Designing a minibinder for a sugar isomerase

The target is a sugar isomerase (SIS) from Oscillospiraceae.

Target sequence: MTLSTMIEDFKKPLHAIEQVQIENSARYVLEALKKNCSVFICGNGGSGANANLFAASMSKIVMDSCNIRVISLNSNMAIITHVAESMNYINIFSKQIANLAHDSDLLIAISGSGNSPNILEAVATAKALGMYTIGLTGMGGGKLSSMVDFPIAVNSDSMEIIETIHTVILHAISVWVAEKVAE

Starting binder sequence: SDDLLAILSPDELAIFTPRQLRLLRALAAAGGRAARNAIESFAVIVRILRRRGLSDAEIRERLSIIFDYYFDDDDDGRSYYDRLLAADRRR

Predicted complex (target, then binder):
Amino acid sequence: MTLSTMIEDFKKPLHAIEQVQIENSARYVLEALKKNCSVFICGNGGSGANANLFAASMSKIVMDSCNIRVISLNSNMAIITHVAESMNYINIFSKQIANLAHDSDLLIAISGSGNSPNILEAVATAKALGMYTIGLTGMGGGKLSSMVDFPIAVNSDSMEIIETIHTVILHAISVWVAEKVAE
Amino acid sequence: SDDLLAILSPDELAIFTPRQLRLLRALAAAGGRAARNAIESFAVIVRILRRRGLSDAEIRERLSIIFDYYFDDDDDGRSYYDRLLAADRRR
């Protein structure tokens, strides 16, 4: 991707996003929050930044009408480095899920390839513990798309495009939830 | 092998299917940090689900989800866990 083609390269995968997929995912988020369940979100690299940003965006929703229990598993570096050292890097998200999550909580798992080992471990653990799962991927979806309850695949094989469009999807989810909580 | 299966009590081991027990024994025989971490993860799942009041049959069904992920072969005939064990041995 070059600067001269960058904007154009985003147009097709951005227009391929269906509003109904966003609304269906956001409904899972809203239903979890209304049941006093928690929403966990995680990803590697730029997807970890997306996880943190989503938690921050959700924290802006007015608290008077709903408890906003959204937790980024990327937010506490001390936990991540401790688990990587004492156990394995593959466990950095799944260990937090095992310690914090309850039945019917929601996990949003982000992996551009859909094959990141620590993300797949988190989803496998979440499903075994009775959580609902949303997966954000790139083209093809990887193993992640077949494991989660609700997959959303960005139609691109460029990690930069995939991660940016995941940011758009997550922001749209936060906007939809904010609208519904205000109703 | 130092008996990594001792991480699970006899009544916890009784929850697993014969296939799952065979896989757990193979993990225990392989040994090492990756095998220990996997068996500890399975034990944590069992204990959490028991505390929530699930029956042995319900727990067995939930365990199949994570066993399928770890041990079902991918396109090249190797399980995800085979790759973890190979990486651990190279250290």
């Amino acid at each position: 991707m070059t600067l001269s083609t960058m904007i154009e390269d985003f147009k097709k995968p951005l227009h391929a996003i269906e509003q109904v997929q966003i609304e269906n995912s956001a409904r899972y988020v809203l239903e979890a929050l209304k049941k006093n369940c928690s929403v966990f979100i995680c990803g590697n690299g730029g997807s970890g930044a997306n996880a943190n940003l989503f938690a921050a965006s959700m924290s802006k929703i007015v608290m008077d009408s709903c408890n906003i229990r959204v937790i980024s598993l990327n937010s506490n570096m001390a936990i991540i480095t401790h688990v990587a050292e004492s156990m394995n890097y593959i466990n950095i998200f799944s260990k937090q899920i095992a310690n914090l999550a309850h039945d019917s909580d929601l996990l949003i798992a982000i992996s551009g390839s859909g094959n990141s080992p620590n993300i797949l471990e988190a989803v496998a653990t979440a499903k075994a513990l009775g959580m609902y799962t949303i997966g954000l991927t790139g083209m093809g979806g990887g193993k992640l798309s077949s494991m989660v309850d609700f997959p959303i695949a960005v139609n691109s094989d460029s990690m930069e495009i995939i991660e940016t469009i995941h940011t758009v999807i997550l922001h749209a989810i936060s906007v939809w939830v904010a609208e519904k909580v205000a109703e | 092998s130092d008996d990594l299966l001792a991480i699970l009590s006899p009544d916890e081991l009784a929850i697993f299917t014969p296939r799952q027990l065979r896989l757990l024994r193979a993990l225990a025989a392989a040994g090492g940090r990756a095998a220990r971490n996997a068996i500890e993860s399975f034990a944590v799942i069992v204990r959490i689900l028991r505390r929530r009041g699930l029956s042995d049959a319900e727990i067995r069904e939930r365990l199949s989800i994570i066993f399928d992920y770890y041990f079902d072969d991918d396109d090249d005939g190797r399980s995800y866990y085979d790759r973890l064990l190979a990486a651990d041995r190279r250290r």

Every structure and every effect on binding described here comes from computation, not from an experiment.

Step 1. Q: Estimate whether I45L+L49I in the binder improves, impairs or maintains binding.
A: Likely impairs, and severely. In the starting design, Ile45 and Leu49 of binder helix 3 both rest on target Leu129, and Ile45 also meets Ala128. The variant cannot be placed reliably on the target. Both replacements keep size and hydrophobicity but move a branch point, which suggests that shape matters at one or both positions.

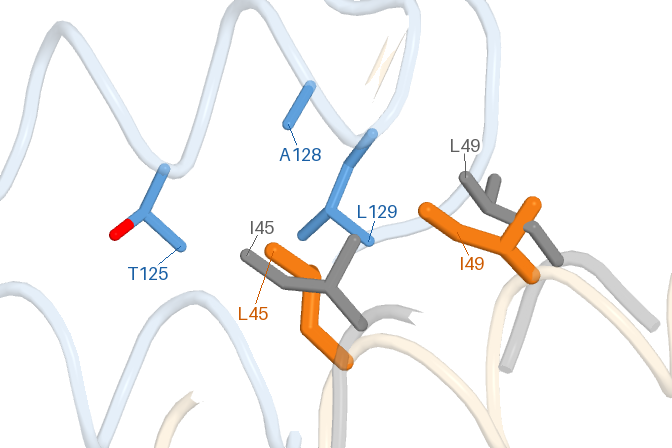
I45L+L49I beside target Thr125, Ala128 and Leu129, with old side chains gray, new ones orange and target residues blue. Throughout, dashed lines are the polar contacts of just the one model drawn; the text goes by what most predictions agree on, which may be fewer bonds.

Step 2. Q: Does N37M+I65V reduce the binder's predicted affinity for the target?
A: Yes, it seems to decrease. Asn37 in helix 3 only grazes the target, whereas Met37 packs against target Asn88, Ile90 and Asn91. Val65 in helix 4 keeps the contact Ile65 makes with target Lys127, and binder Tyr69 gains a hydrogen bond to the backbone of target Glu121. These contacts do not explain the loss.

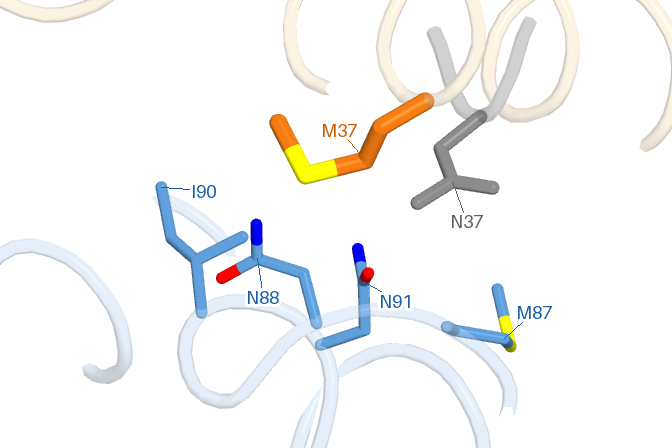
N37M with target Met87, Asn88, Ile90 and Asn91.

Step 3. Q: What is the predicted binding consequence of R52Q+Y70H?
A: Decline. It is a steep one, leaving no trustworthy model of the complex. Arg52 in helix 3 hydrogen-bonds to the backbone of target Ala101 and Leu129 and lies against His102, while Tyr70 in helix 4 hydrogen-bonds to target Glu121. The shorter replacements may not reach these partners, though their effects cannot be separated.

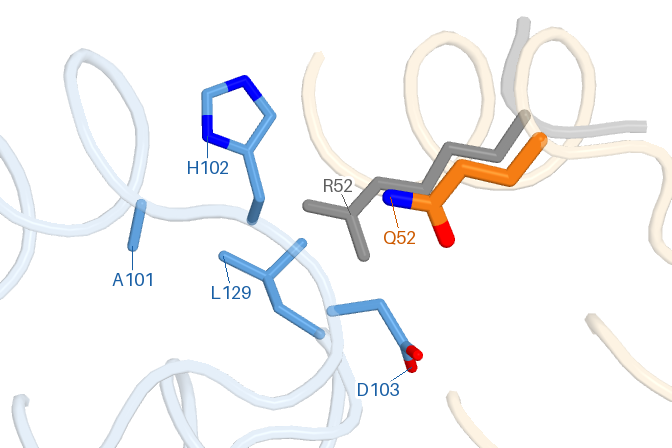
R52Q with target Ala101, His102, Asp103 and Leu129.

Step 4. Q: Would R62N+Y70H be a predicted gain or loss for binding?
A: A large loss. Arg62 in helix 4 forms a salt bridge with target Asp103, packs on Ala128 and hydrogen-bonds to its backbone. Asparagine has neither the charge nor the length of arginine, and the binder's placement becomes uncertain. Since Tyr70 changes too, the loss cannot be assigned to position 62 alone.

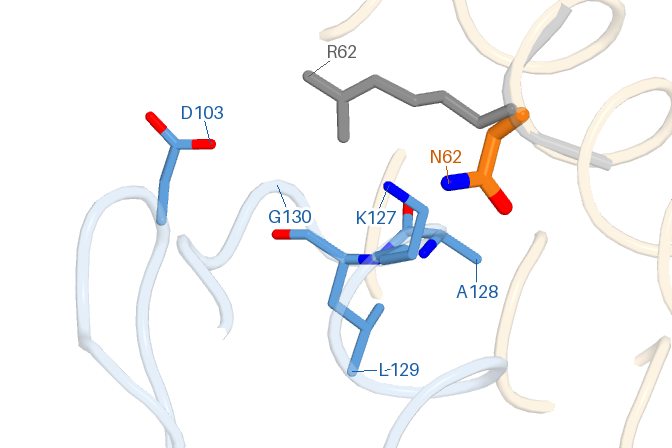
R62N, laid onto the earlier design's pose, with target Asp103, Lys127, Ala128 and Leu129.

Step 5. Q: If I introduce R62F by itself, does predicted binding go down?
A: Yes, it drops sharply, and no dependable bound arrangement emerges. Phenylalanine offers bulk, but its ring can neither pair with target Asp103 nor donate a hydrogen bond to the Ala128 backbone. The position probably needs arginine's polar tip.

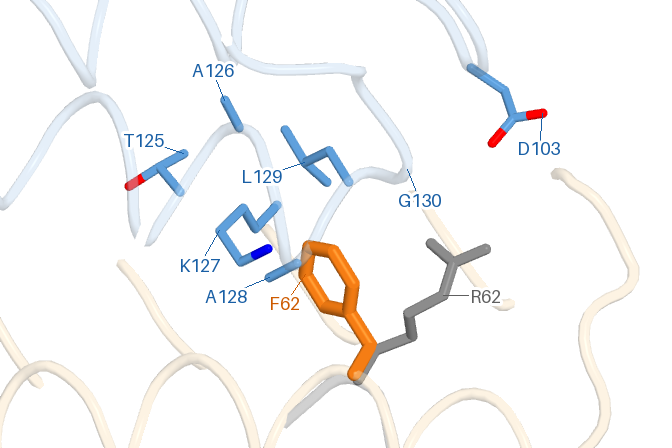
R62F, laid onto the earlier design's pose, with target Asp103, Ala128, Leu129 and Gly130.

Step 6. Q: Is N37Y+I65M expected to improve, impair or maintain binding?
A: Likely impairs. Tyr37 packs on target Asn88, which Asn37 only brushes, and Met65 stays against target Lys127. As in step 2, a larger residue at 37 accompanies a decline that the contacts do not explain, but both variants also replace Ile65.

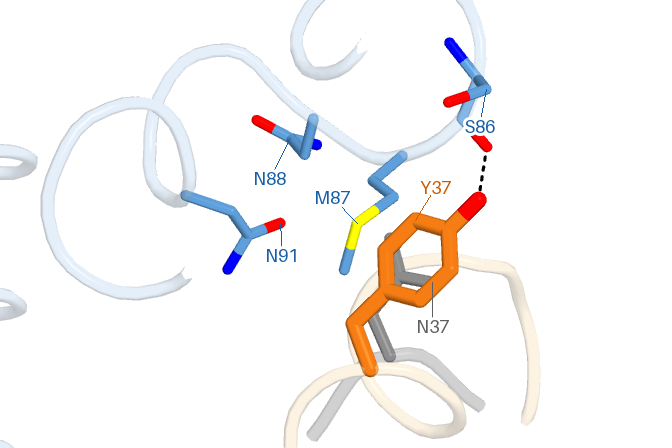
N37Y with target Ser86, Met87, Asn88 and Asn91.

Step 7. Q: Does R33Y+L84Y reduce the modelled affinity?
A: No, it seems steady. Arg33 in helix 3 has only glancing contact with target Glu85 and Met87, and Tyr33 has no lasting contact. In helix 5, Tyr84 covers target Ile90 as Leu84 does, so little is traded. The starting sequence remains the best design so far.

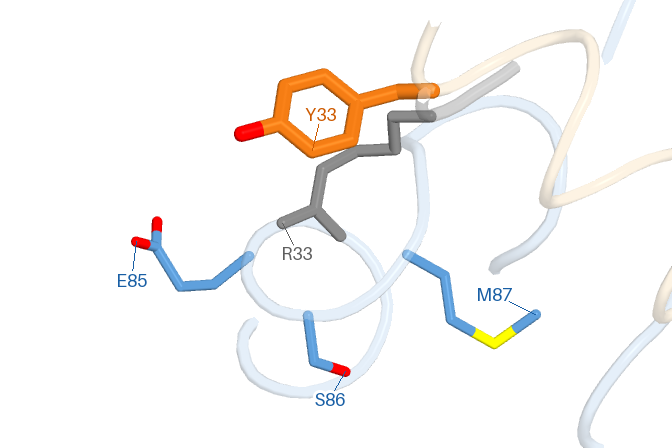
R33Y with target Glu85, Ser86 and Met87.

Step 8. Q: Describe the predicted binding consequence of N37S.
A: Improvement. Ser37 touches the target as lightly as Asn37 does, now at Asn88, Ile90 and Asn91. The new contact lies a helical turn away, where binder Arg33 hydrogen-bonds to the backbone of target Ala84. A smaller side chain may let this end of helix 3 settle better. N37S is carried forward.

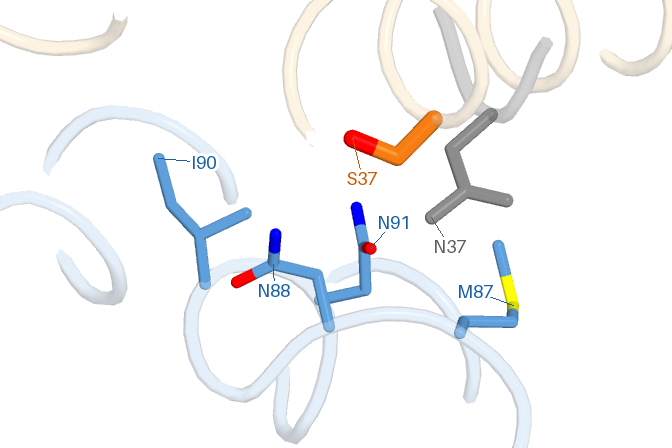
N37S with target Met87, Asn88, Ile90 and Asn91.

Step 9. Q: Would L49Q be a gain or a loss for predicted binding?
A: A loss, and a heavy one. Leu49 packs on target Leu129, whereas the glutamine variant has no clear position on the target. A polar amide is probably a poor partner for that leucine. Together with step 1, this points to Leu49 as a sensitive position.

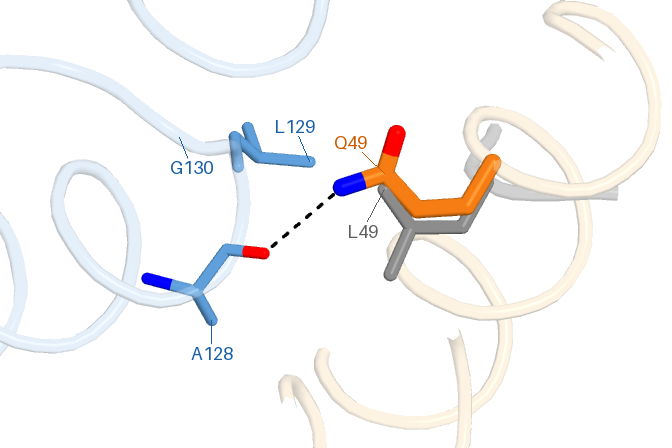
L49Q with target Ala128, Leu129 and Gly130.

Step 10. Q: If I introduce R62M, is binding expected to go down?
A: Yes, it falls a long way, and the modelled complex is unreliable. Methionine is long and flexible like arginine, but cannot reproduce its bonds to target Asp103 and the Ala128 backbone. With asparagine and phenylalanine also faring badly, the inference is that both reach and a charged, hydrogen-bonding tip matter here.

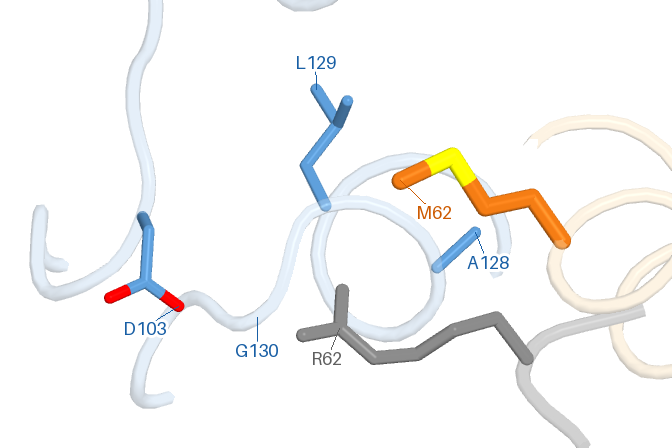
R62M with target Asp103, Ala128, Leu129 and Gly130.

Step 11. Q: Estimate whether L23Q+V44E improves, impairs or maintains binding.
A: Likely improves. Val44 in helix 3 just reaches target Ala98, while Glu44 packs on Ala98 and Lys95 and forms a salt bridge with that lysine. Binder Ser41 loses a hydrogen bond to target Glu121. Position 23 in helix 2 has no steady target contact either way, so the new charge pair is the likelier cause, though it is not tested alone. Both replacements join the best design so far.

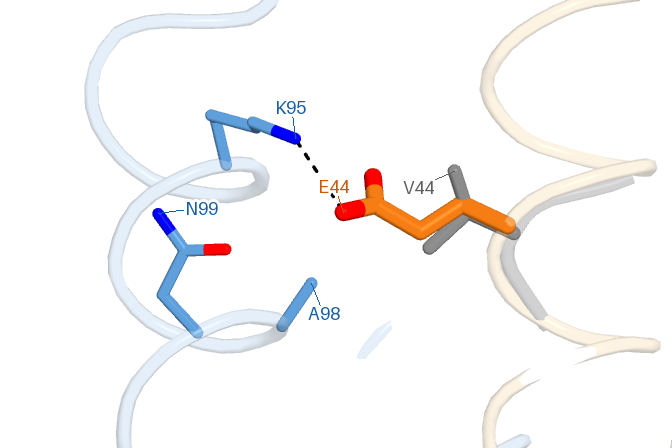
V44E with target Lys95, Ala98 and Asn99.

Step 12. Q: Does I48V reduce the binder's predicted affinity?
A: No, it seems unchanged. Ile48 in helix 3 spans target Ala98 and Leu129, and the shorter valine keeps only Leu129. Binder Ser41 gains a hydrogen bond to target Asn91, while binder Tyr80 loses its packing on Ile90. These shifts may roughly cancel, and Ile48 stays.

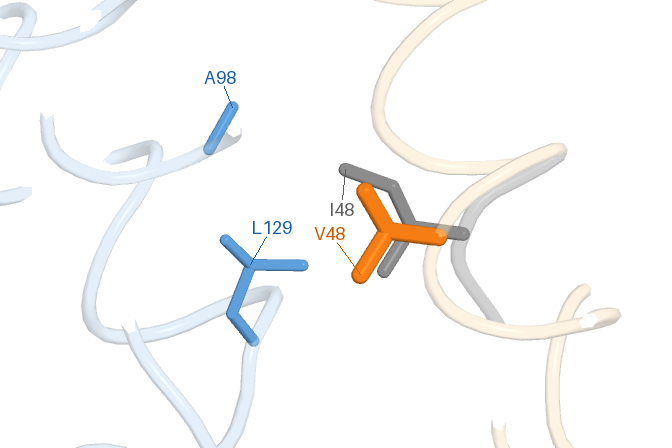
I48V with target Ala98 and Leu129.

Step 13. Q: What is the expected binding consequence of S41M+D75E?
A: Improvement. Ser41 in helix 3 skims target Asn91 and Glu121, whereas Met41 packs on Met87, Ser94 and Lys95, plausibly filling space that serine leaves empty. Binder Ser37 now packs on target Met87 and hydrogen-bonds to Asn91, and binder Arg52 adds contact with Asp103. Position 75 sits in a loop with no steady target contact before or after, so Met41 is the probable, though unproven, source of the gain. Both replacements are kept.

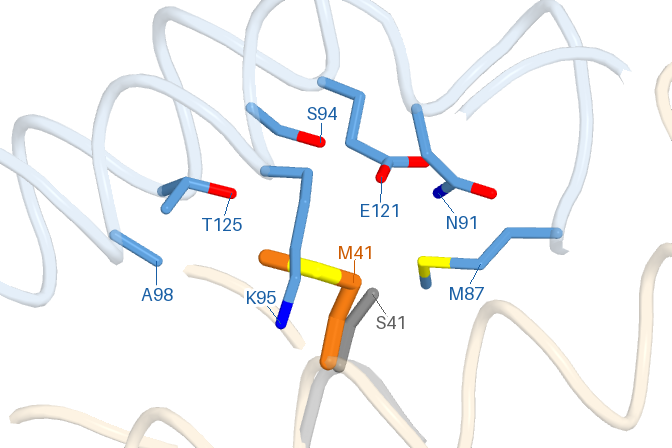
S41M with target Met87, Asn91, Ser94, Lys95 and Glu121.

Step 14. Q: Would A34G be a predicted gain or loss for binding?
A: Neither one. Alanine and glycine at this helix 3 position both make only marginal contact with target Asn88, so the methyl group appears to add little to the interface. Ala34 is retained.

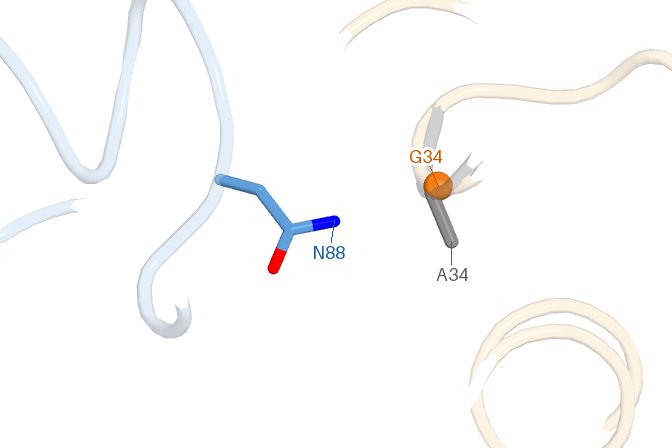
A34G with target Asn88.

Step 15. Q: If I introduce I66L+Y80V, does computed binding go down?
A: No, it holds about steady. In helix 4, Leu66 keeps the contact of Ile66 with target Ala124 and adds Ala128, which binder Ile45 gives up. In helix 5, Val80 loses the packing of Tyr80 on target Ile90 and Pro117 and only grazes Lys143. The effects may offset each other or simply be small. Neither replacement is adopted.

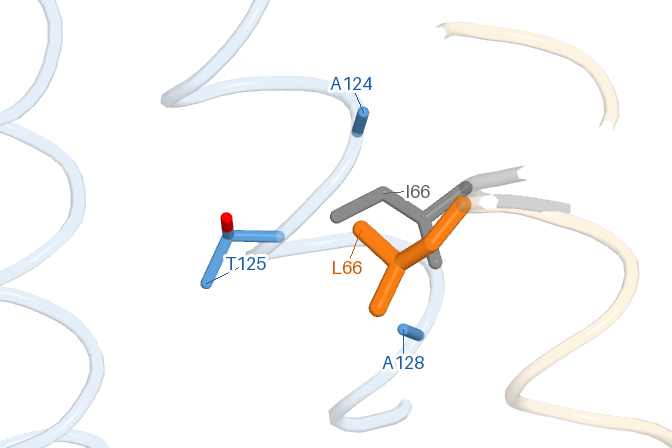
I66L with target Ala124, Thr125 and Ala128.

Step 16. Q: Is I45S expected to improve, impair or maintain binding?
A: Likely impairs. Ile45 packs on target Ala128 and Leu129, but the small, polar serine holds no steady contact. Binder Ile66 picks up Ala128, and binder Arg52 loses its packing on target Asp103. Leaving this hydrophobic patch less well covered probably accounts for the decline.

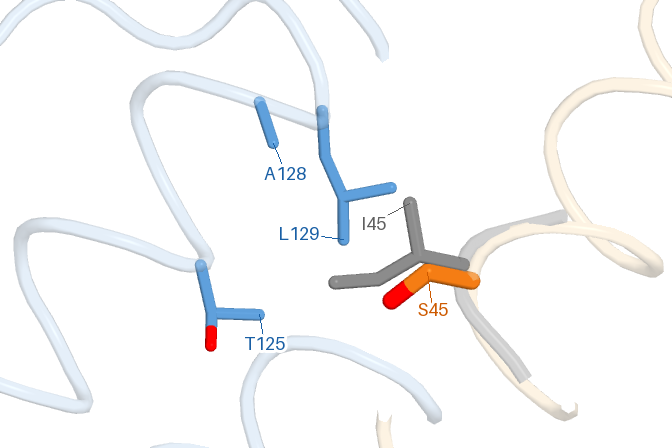
I45S with target Thr125, Ala128 and Leu129.

Step 17. Q: Does R52H reduce the predicted affinity?
A: Yes, it seems to decrease greatly. His52 still lies against target His102, but loses arginine's hydrogen bonds to the Ala101 and Leu129 backbone and its contact with Asp103. Binder Ile45 also comes away from Ala128 and Leu129. New contacts from binder Ile66 to Ala128 and Tyr69 to the Glu121 backbone do not compensate. Arg52 appears to anchor helix 3, which also fits step 3.

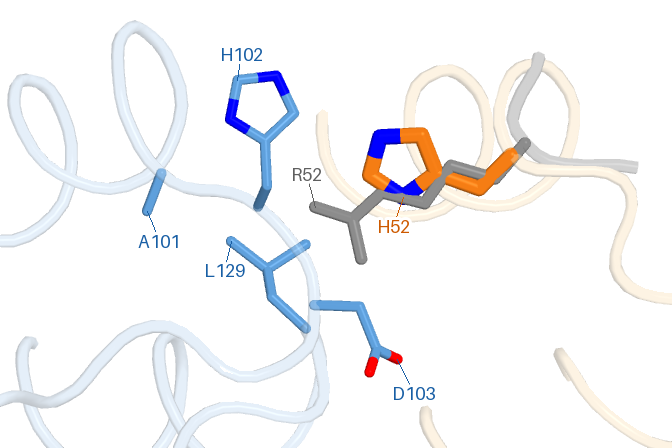
R52H with target Ala101, His102, Asp103 and Leu129.

Step 18. Q: Describe the predicted binding consequence of I48V, now that Met41 and Glu75 are present.
A: None. Valine again keeps target Leu129 and loses Ala98. This time binder Ile45 gains contact with target Thr125, and binder Glu44 loses its packing on Lys95. The Ala98 contact from position 48 seems dispensable, but valine offers no advantage, so Ile48 stays.

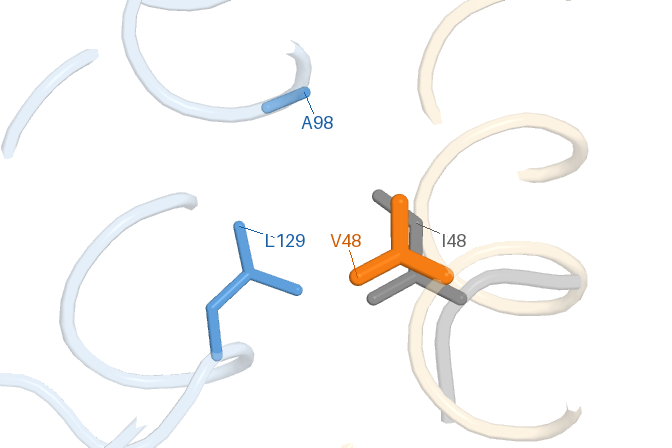
I48V with target Ala98 and Leu129.

The best design overall comes from step 13 and carries L23Q+N37S+S41M+V44E+D75E. Its interface is modelled with confidence, and it is predicted to bind far better than the starting design.

Final binder sequence: SDDLLAILSPDELAIFTPRQLRQLRALAAAGGRAARSAIEMFAEIVRILRRRGLSDAEIRERLSIIFDYYFDDDEDGRSYYDRLLAADRRR

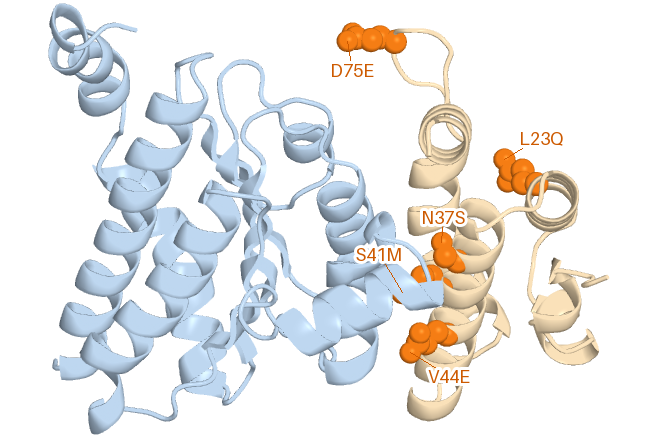
The whole final complex, with the target pale blue, the binder pale orange and side chains that differ from the start as orange spheres.

For this target, the predictions favor a hydrophobic cluster flanked by two arginines. Binder Ile45, Ile48 and Leu49 cover target Leu129 and the nearby Ala98 and Ala128, with valine tolerated at 48. Binder Arg52 and Arg62 hydrogen-bond to the target backbone at Ala101, Leu129 and Ala128. The salt bridge from Arg62 to Asp103 is not seen in the final model, so its backbone bond may be the more lasting role.

Further along helix 3, the favored design has an acid at 44 facing target Lys95, methionine at 41 against Met87, Ser94 and Lys95, and a small serine at 37 bonding to Asn91. Its Arg33 bonds to the backbone of target Ala84, Glu85 and Met87. From helix 4, Ile65, Ile66 and Tyr69 pack along the target helix running from Leu120 to Lys127, and Tyr70 bonds to Glu121. Binder positions 34, 66, 80 and 84 appear more forgiving.

The predictions argue against replacing Arg52 or Arg62 and against polar side chains at 45 or 49. Three other changes fare poorly but are seen only in combinations, so they call for caution: exchanging leucine and isoleucine at 45 and 49, placing a bulky residue at 37 while replacing Ile65, and putting histidine at 70.